Fitting a nanobody to a DUF1127 protein

A lone cysteine sits among leucines, isoleucines and charged side chains at the site a nanobody is modelled to cover. The target is a DUF1127 domain-containing protein from Rhodobacterales.

Target sequence: MAFVHAPSRTGFHAAERFNVAIEAIKSFRARRAAYNRCYNELALLSDRELNDIGISRMDIPTIAAQEAAKV

Starting nanobody: QVQLVESGGGLVRTGGSLRLSCAASGSSFTMLNVKWYRQAPGLQREWIATINYKGKTDYASSVEGRFTGSRENEETVYLYLNNLEPEDTAVYYCEVFILEDMEHYWGQGTQVTVSS

The predicted pose of the binder on its target:
Amino acid sequence: MAFVHAPSRTGFHAAERFNVAIEAIKSFRARRAAYNRCYNELALLSDRELNDIGISRMDIPTIAAQEAAKV
Amino acid sequence: QVQLVESGGGLVRTGGSLRLSCAASGSSFTMLNVKWYRQAPGLQREWIATINYKGKTDYASSVEGRFTGSRENEETVYLYLNNLEPEDTAVYYCEVFILEDMEHYWGQGTQVTVSS
């Protein structure tokens, strides 16, 4: 039995899904980098320095998460 | 480049009210601590209010009960001046810590004039 096959658009859809996955990975990595950068910069400050800018050390994870979400 | 813009100053009679604003212009910026100062001619600059990133406020005794700070969002803070008196006449400044730059910035100031 000879195979009768019109060209499938499956290859086009697979490439599209692959590109979406790549962009999702890039977005995740960018957000993680933003989180770490913000966290590390604030974590270097003393408790006095943090208080002068209106935050406590306990606030750092929340602030870093908020900054990461903007990416 | 971050630029802070104070606005809302003007001429008002004794007993009047004004709303000052402090806003960051440019790209989206996160204002953590916002402090308000004022300076009358010939006097030293005076701290009057602090609004932290959660909107918690603290006031100098000279303005407590008359002035109210509030945070609109990460980029804009207001200072409500109520029951104004001639001694409140001054240039009002905001000082802001901008998280993205890890730096303090000052605005140019807005004039408040209270007539008797």

All structures are predicted, and each outcome comes from comparing computed interfaces rather than from measurement. Every step mutates the template, meaning the best design so far. Numbering runs sequentially along each chain, and residues belong to the nanobody unless marked as the target's.

Problem 1. What does T30→Q/F97→Y/L99→Y, in CDR1 and CDR3, do to the starting design?

Solution. It ranks far worse and is dropped. In the template, T30 hydrogen-bonds to target E67 and K70, F97 rests on target I53, and L99 lies against target C38, L42, I63 and E67. Larger side chains may crowd these spots, but there is no reliable pose to check.

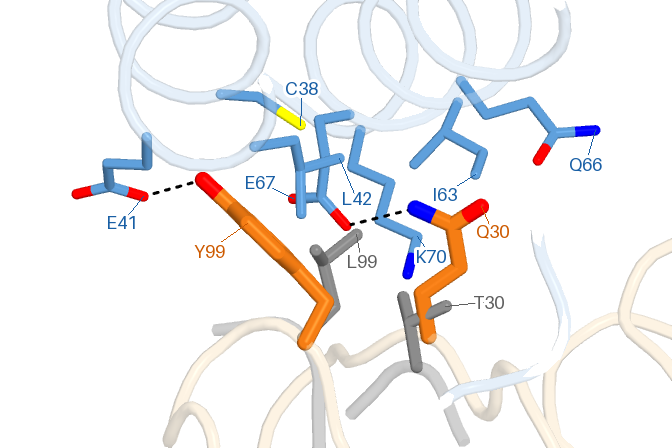
L99→Y and T30→Q near target C38, L42, E67 and K70, with old side chains gray, new ones orange and target residues blue. The close-ups each come from a single predicted structure, whose polar contacts are dashed; a bond that most other predictions lack is treated as absent in the text.

Problem 2. How does L32→G/K54→R/L99→M, one mutation in each CDR, fare?

Solution. Predicted binding is greatly reduced. Originally L32 grazes target I53 and I55, and K54 forms a salt bridge with target D59. Arginine keeps the charge and methionine stays hydrophobic, while glycine may loosen CDR1. The variant's placement is uncertain, leaving the cause open.

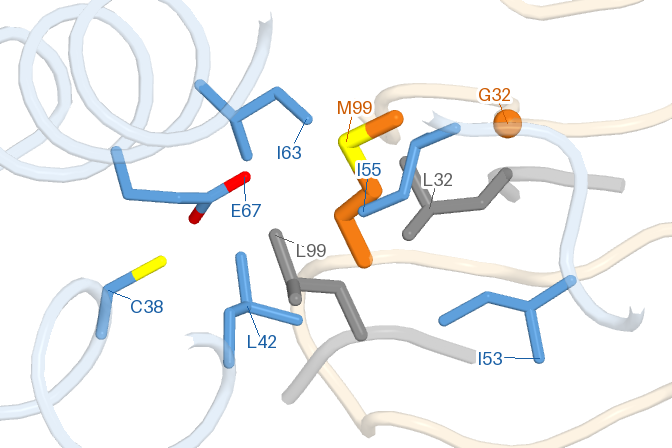
L99→M and L32→G with target C38, L42, I53 and I55.

Problem 3. What follows from T30→S/L32→S/Y53→I, in CDR1 and CDR2?

Solution. The modelled interface deteriorates sharply, and no dependable pose emerges. The template's Y53 covers target I55, D59 and I63 and hydrogen-bonds to that aspartate. Isoleucine has neither ring nor hydroxyl, a plausible cost, though the serines also remove bulk from CDR1.

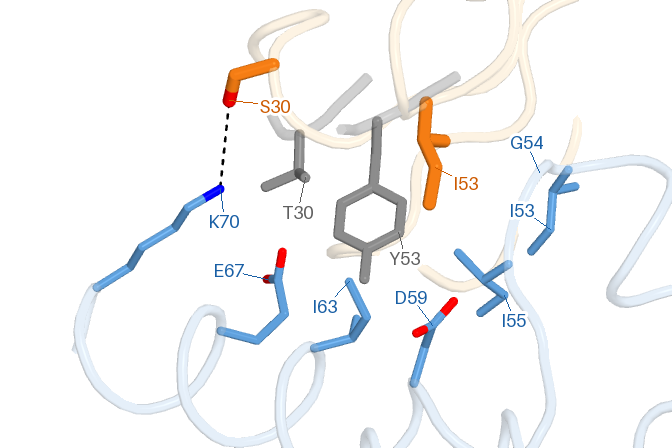
Y53→I and T30→S with target I55, D59, I63, E67 and K70.

Problem 4. Where does Y53→N/M102→T, in CDR2 and CDR3, rank?

Solution. It comes out far behind in the prediction. M102 normally reaches across target E41, L42 and L45. Both replacements are shorter and more polar, probably ill suited to covering leucines and isoleucines, although their contacts cannot be assigned.

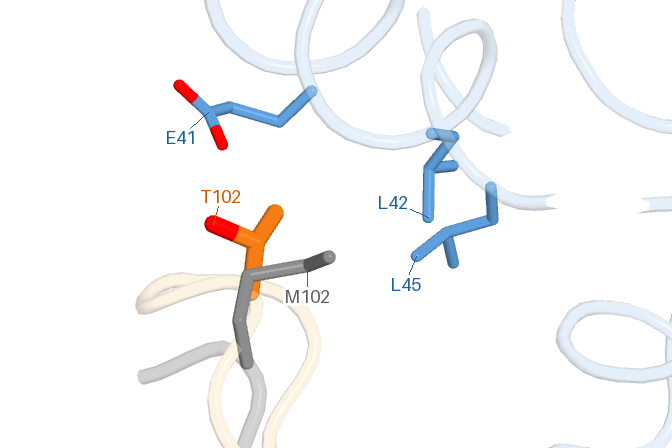
M102→T beside target E41, L42 and L45.

Problem 5. Does T30→S/M102→N help or hurt?

Solution. Predicted affinity decreases steeply, with no trustworthy pose. Serine retains a hydroxyl like the one T30 offers target E67 and K70, whereas asparagine is a poor mimic of methionine against the target's leucines. That casts suspicion on position 102 without isolating it.

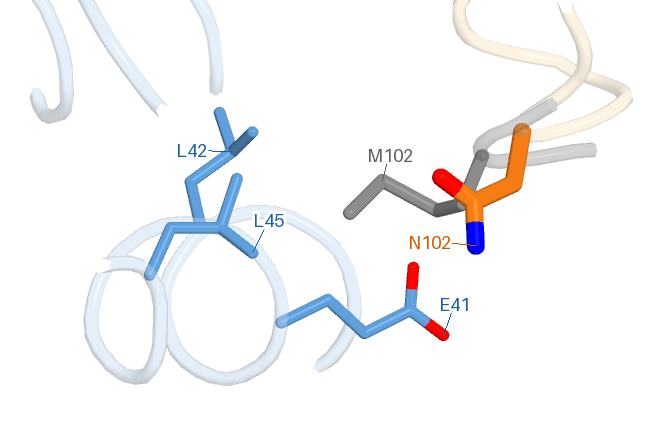
M102→N beside target E41, L42 and L45.

Problem 6. What is the effect of L32→N/N33→V/E100→Y, in CDR1 and CDR3?

Solution. The variant ranks far worse and cannot be placed reliably. N33 hydrogen-bonds to the backbone of target D52, pairs main chains with target I53 and nestles against target G54. Valine has no side-chain hydrogen bond to offer. Any relief from removing E100's negative charge near target E67 appears outweighed.

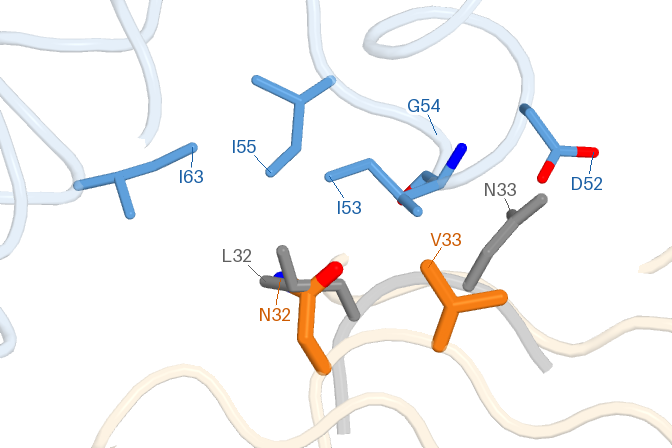
N33→V and L32→N with target D52, I53, G54 and I55.

Problem 7. What happens with L32→V/K35→N, both in CDR1?

Solution. Predicted binding is strongly reduced, and the pose becomes uncertain. L32 only brushes the target, as K35 does at target D52, so the contacts do not explain a loss this large.

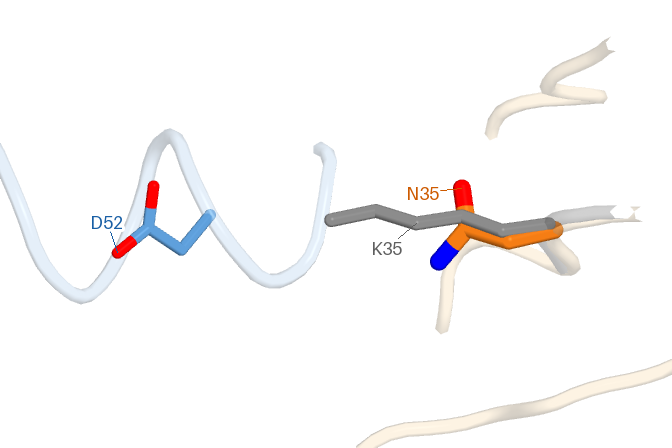
K35→N near target D52, with the variant laid onto the template's pose.

Problem 8. How does K35→S/N52→R, in CDR1 and CDR2, compare?

Solution. It ranks worse, so the starting design remains the template. S35 finds no stable partner, and R52 sits against target G54 as asparagine does. L32 settles onto target I53, and K54 gains a backbone hydrogen bond with target G54 but loses its salt bridge to target D59, possibly an unfavorable trade.

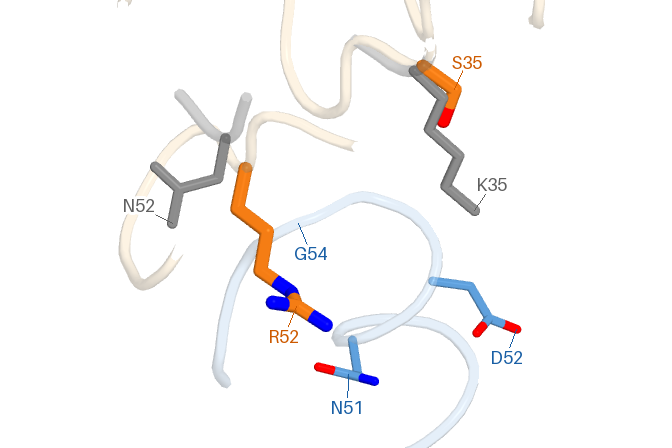
N52→R and K35→S with target N51, D52 and G54.

Problem 9. What comes of Y53→W/E100→Q, in CDR2 and CDR3?

Solution. The modelled interface improves, and this variant becomes the template. W53 gives up tyrosine's hydrogen bond to target D59, but still covers target I55, D59 and I63 and extends to target T62. Q100 hydrogen-bonds to target E67, replacing a close approach of like charges. Broader packing, relieved repulsion or both may explain the gain, even though L99 slips off target I63.

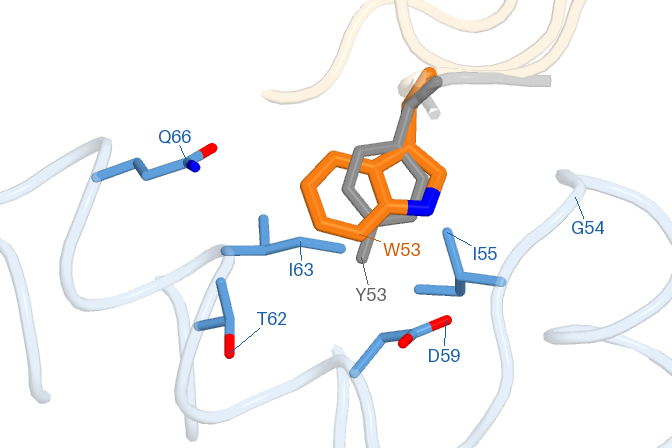
Y53→W with target I55, D59, T62 and I63.

Problem 10. How does the new template respond to T30→S/N52→Y/H104→N, spanning all three CDRs?

Solution. Predicted affinity decreases greatly, leaving no credible pose. In this template N52 only skims target G54, and H104 skims target D52 and I53. Serine could in principle keep T30's hydrogen bonds, so the contacts offer no clear cause.

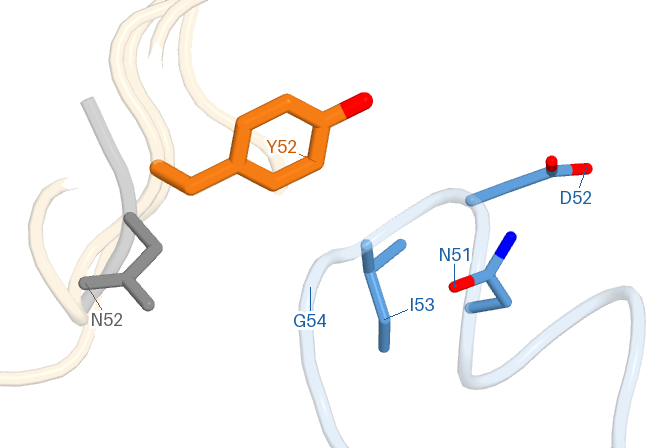
N52→Y with target N51, D52, I53 and G54.

Problem 11. What about two tyrosines, N52→Y/F97→Y?

Solution. The pair comes out far behind in the prediction. Y52 leans on target G54, Y97 meets target I53 as phenylalanine does, and L32 gains contact with target I55. These contacts do not account for the decline; burying an unpaired hydroxyl is one possible cost.

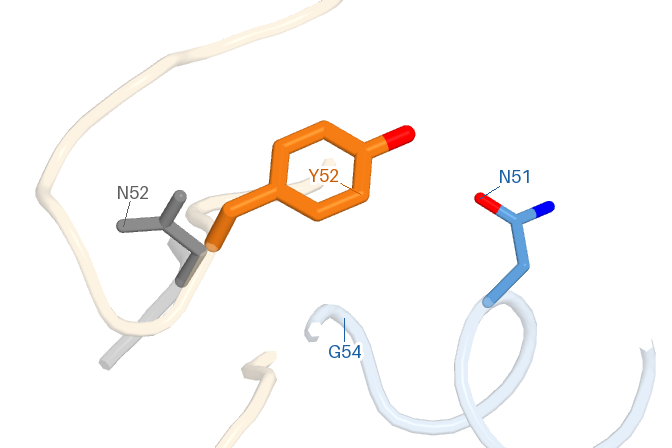
N52→Y beside target N51 and G54.

Problem 12. Which way does F29→T/W53→F/L99→M, again touching every CDR, move the design?

Solution. It ranks far worse. F29 has no lasting target contact, and T29 merely grazes target K70. The smaller F53 ring loses target T62, M99 adds target I63, and M102 leaves target L45. Reduced coverage may matter, as may lost support within CDR1.

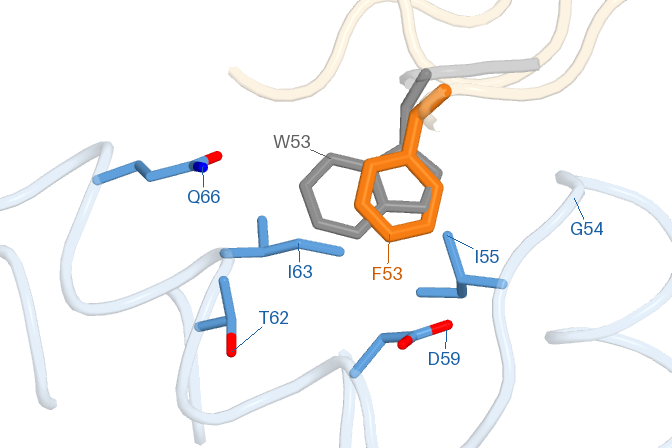
W53→F with target I55, D59, T62 and I63.

Problem 13. What does T30→Q/N33→A do within CDR1?

Solution. Predicted binding is reduced. Q30 only brushes target Q66, E67 and K70, without threonine's hydrogen bonds. A33 pairs main chains with target I53 but loses the bond to target D52 and the packing against target G54, while M102 leaves target L45. Closer L32 packing and a new backbone bond from W53 to target G54 apparently fail to compensate.

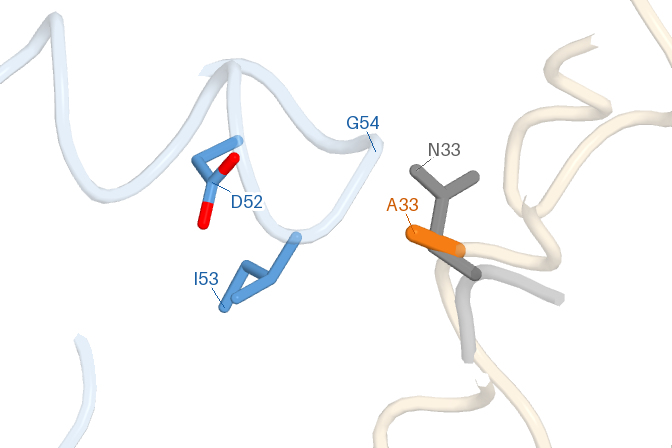
N33→A with target D52, I53 and G54.

Problem 14. Where does K35→S/N52→P/F97→H land?

Solution. The modelled interface deteriorates severely, with no convincing placement. Histidine is a more polar partner than phenylalanine for target I53, and proline may distort CDR2 near target G54. Shortening K35, which lightly touches target D52, could also contribute.

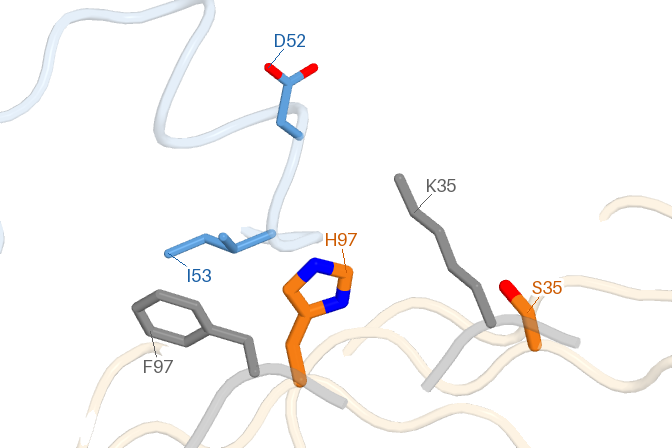
F97→H and K35→S with target D52 and I53.

Problem 15. What results from D58→T/D101→R/H104→W, in CDR2 and CDR3?

Solution. It comes out ahead in the prediction and becomes the template. W104 lies against target D52 and I53, which histidine hardly reaches. L32 gains target I55 and L99 regains target I63, while M102 loses target L45. The larger ring is a plausible cause. Positions 58 and 101 have no stable contact before or after, but shedding negative charge may also suit this acidic site.

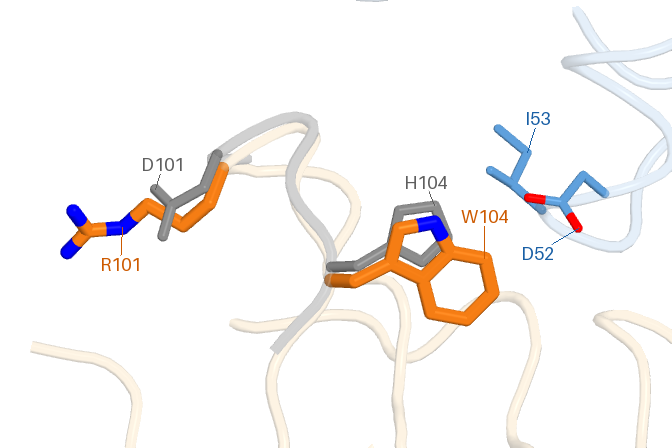
H104→W and D101→R with target D52 and I53.

Problem 16. How does T30→N/F97→L fare on this template?

Solution. Predicted affinity decreases sharply, and the template stays. Asparagine may misalign the hydrogen bonds to target E67 and K70, and leucine lacks the flat face that F97 presents to target I53. No reliable pose is available to test either idea.

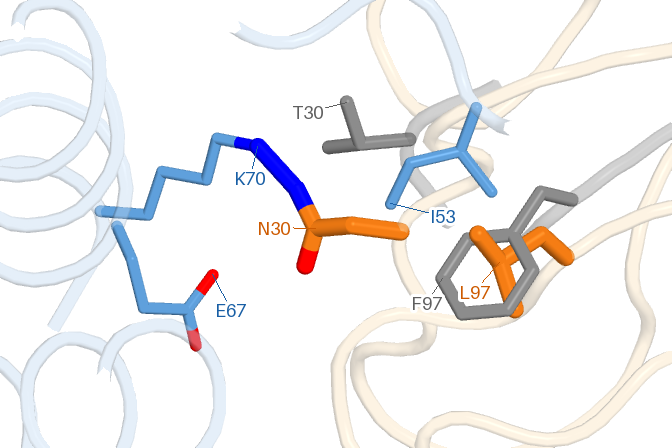
T30→N and F97→L with target I53, E67 and K70.

The best design is that of step 15, carrying Y53→W/D58→T/E100→Q/D101→R/H104→W. It ranks far better than the start, and its interface is predicted with moderate confidence.

Final nanobody: QVQLVESGGGLVRTGGSLRLSCAASGSSFTMLNVKWYRQAPGLQREWIATINWKGKTTYASSVEGRFTGSRENEETVYLYLNNLEPEDTAVYYCEVFILQRMEWYWGQGTQVTVSS

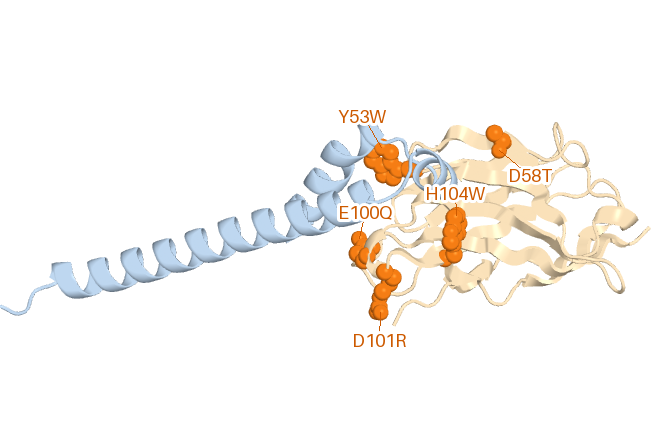
The final complex, with the target pale blue, the nanobody pale orange and side chains that differ from the start as orange spheres.

The predictions favor large aromatic and hydrophobic side chains over this site: W53 across target I55, D59, T62 and I63, F97 and W104 at target I53, L99 by target C38, L42 and I63, and M102 against target E41 and L42. Around them they favor matched polar partners: T30 for target E67 and K70, N33 for the backbone of target D52, and neutral Q100 for target E67. Salt bridges join K54 to target D59 and the untested framework residue E74 to target K70.

They disfavor smaller side chains at 53, short polar ones at 102 and, probably, negative charge facing target E67. Every variant that alters T30, L32, N33, K35, N52, F97 or L99 also ranks worse. Because the mutations always come in groups, each single-position preference remains an inference.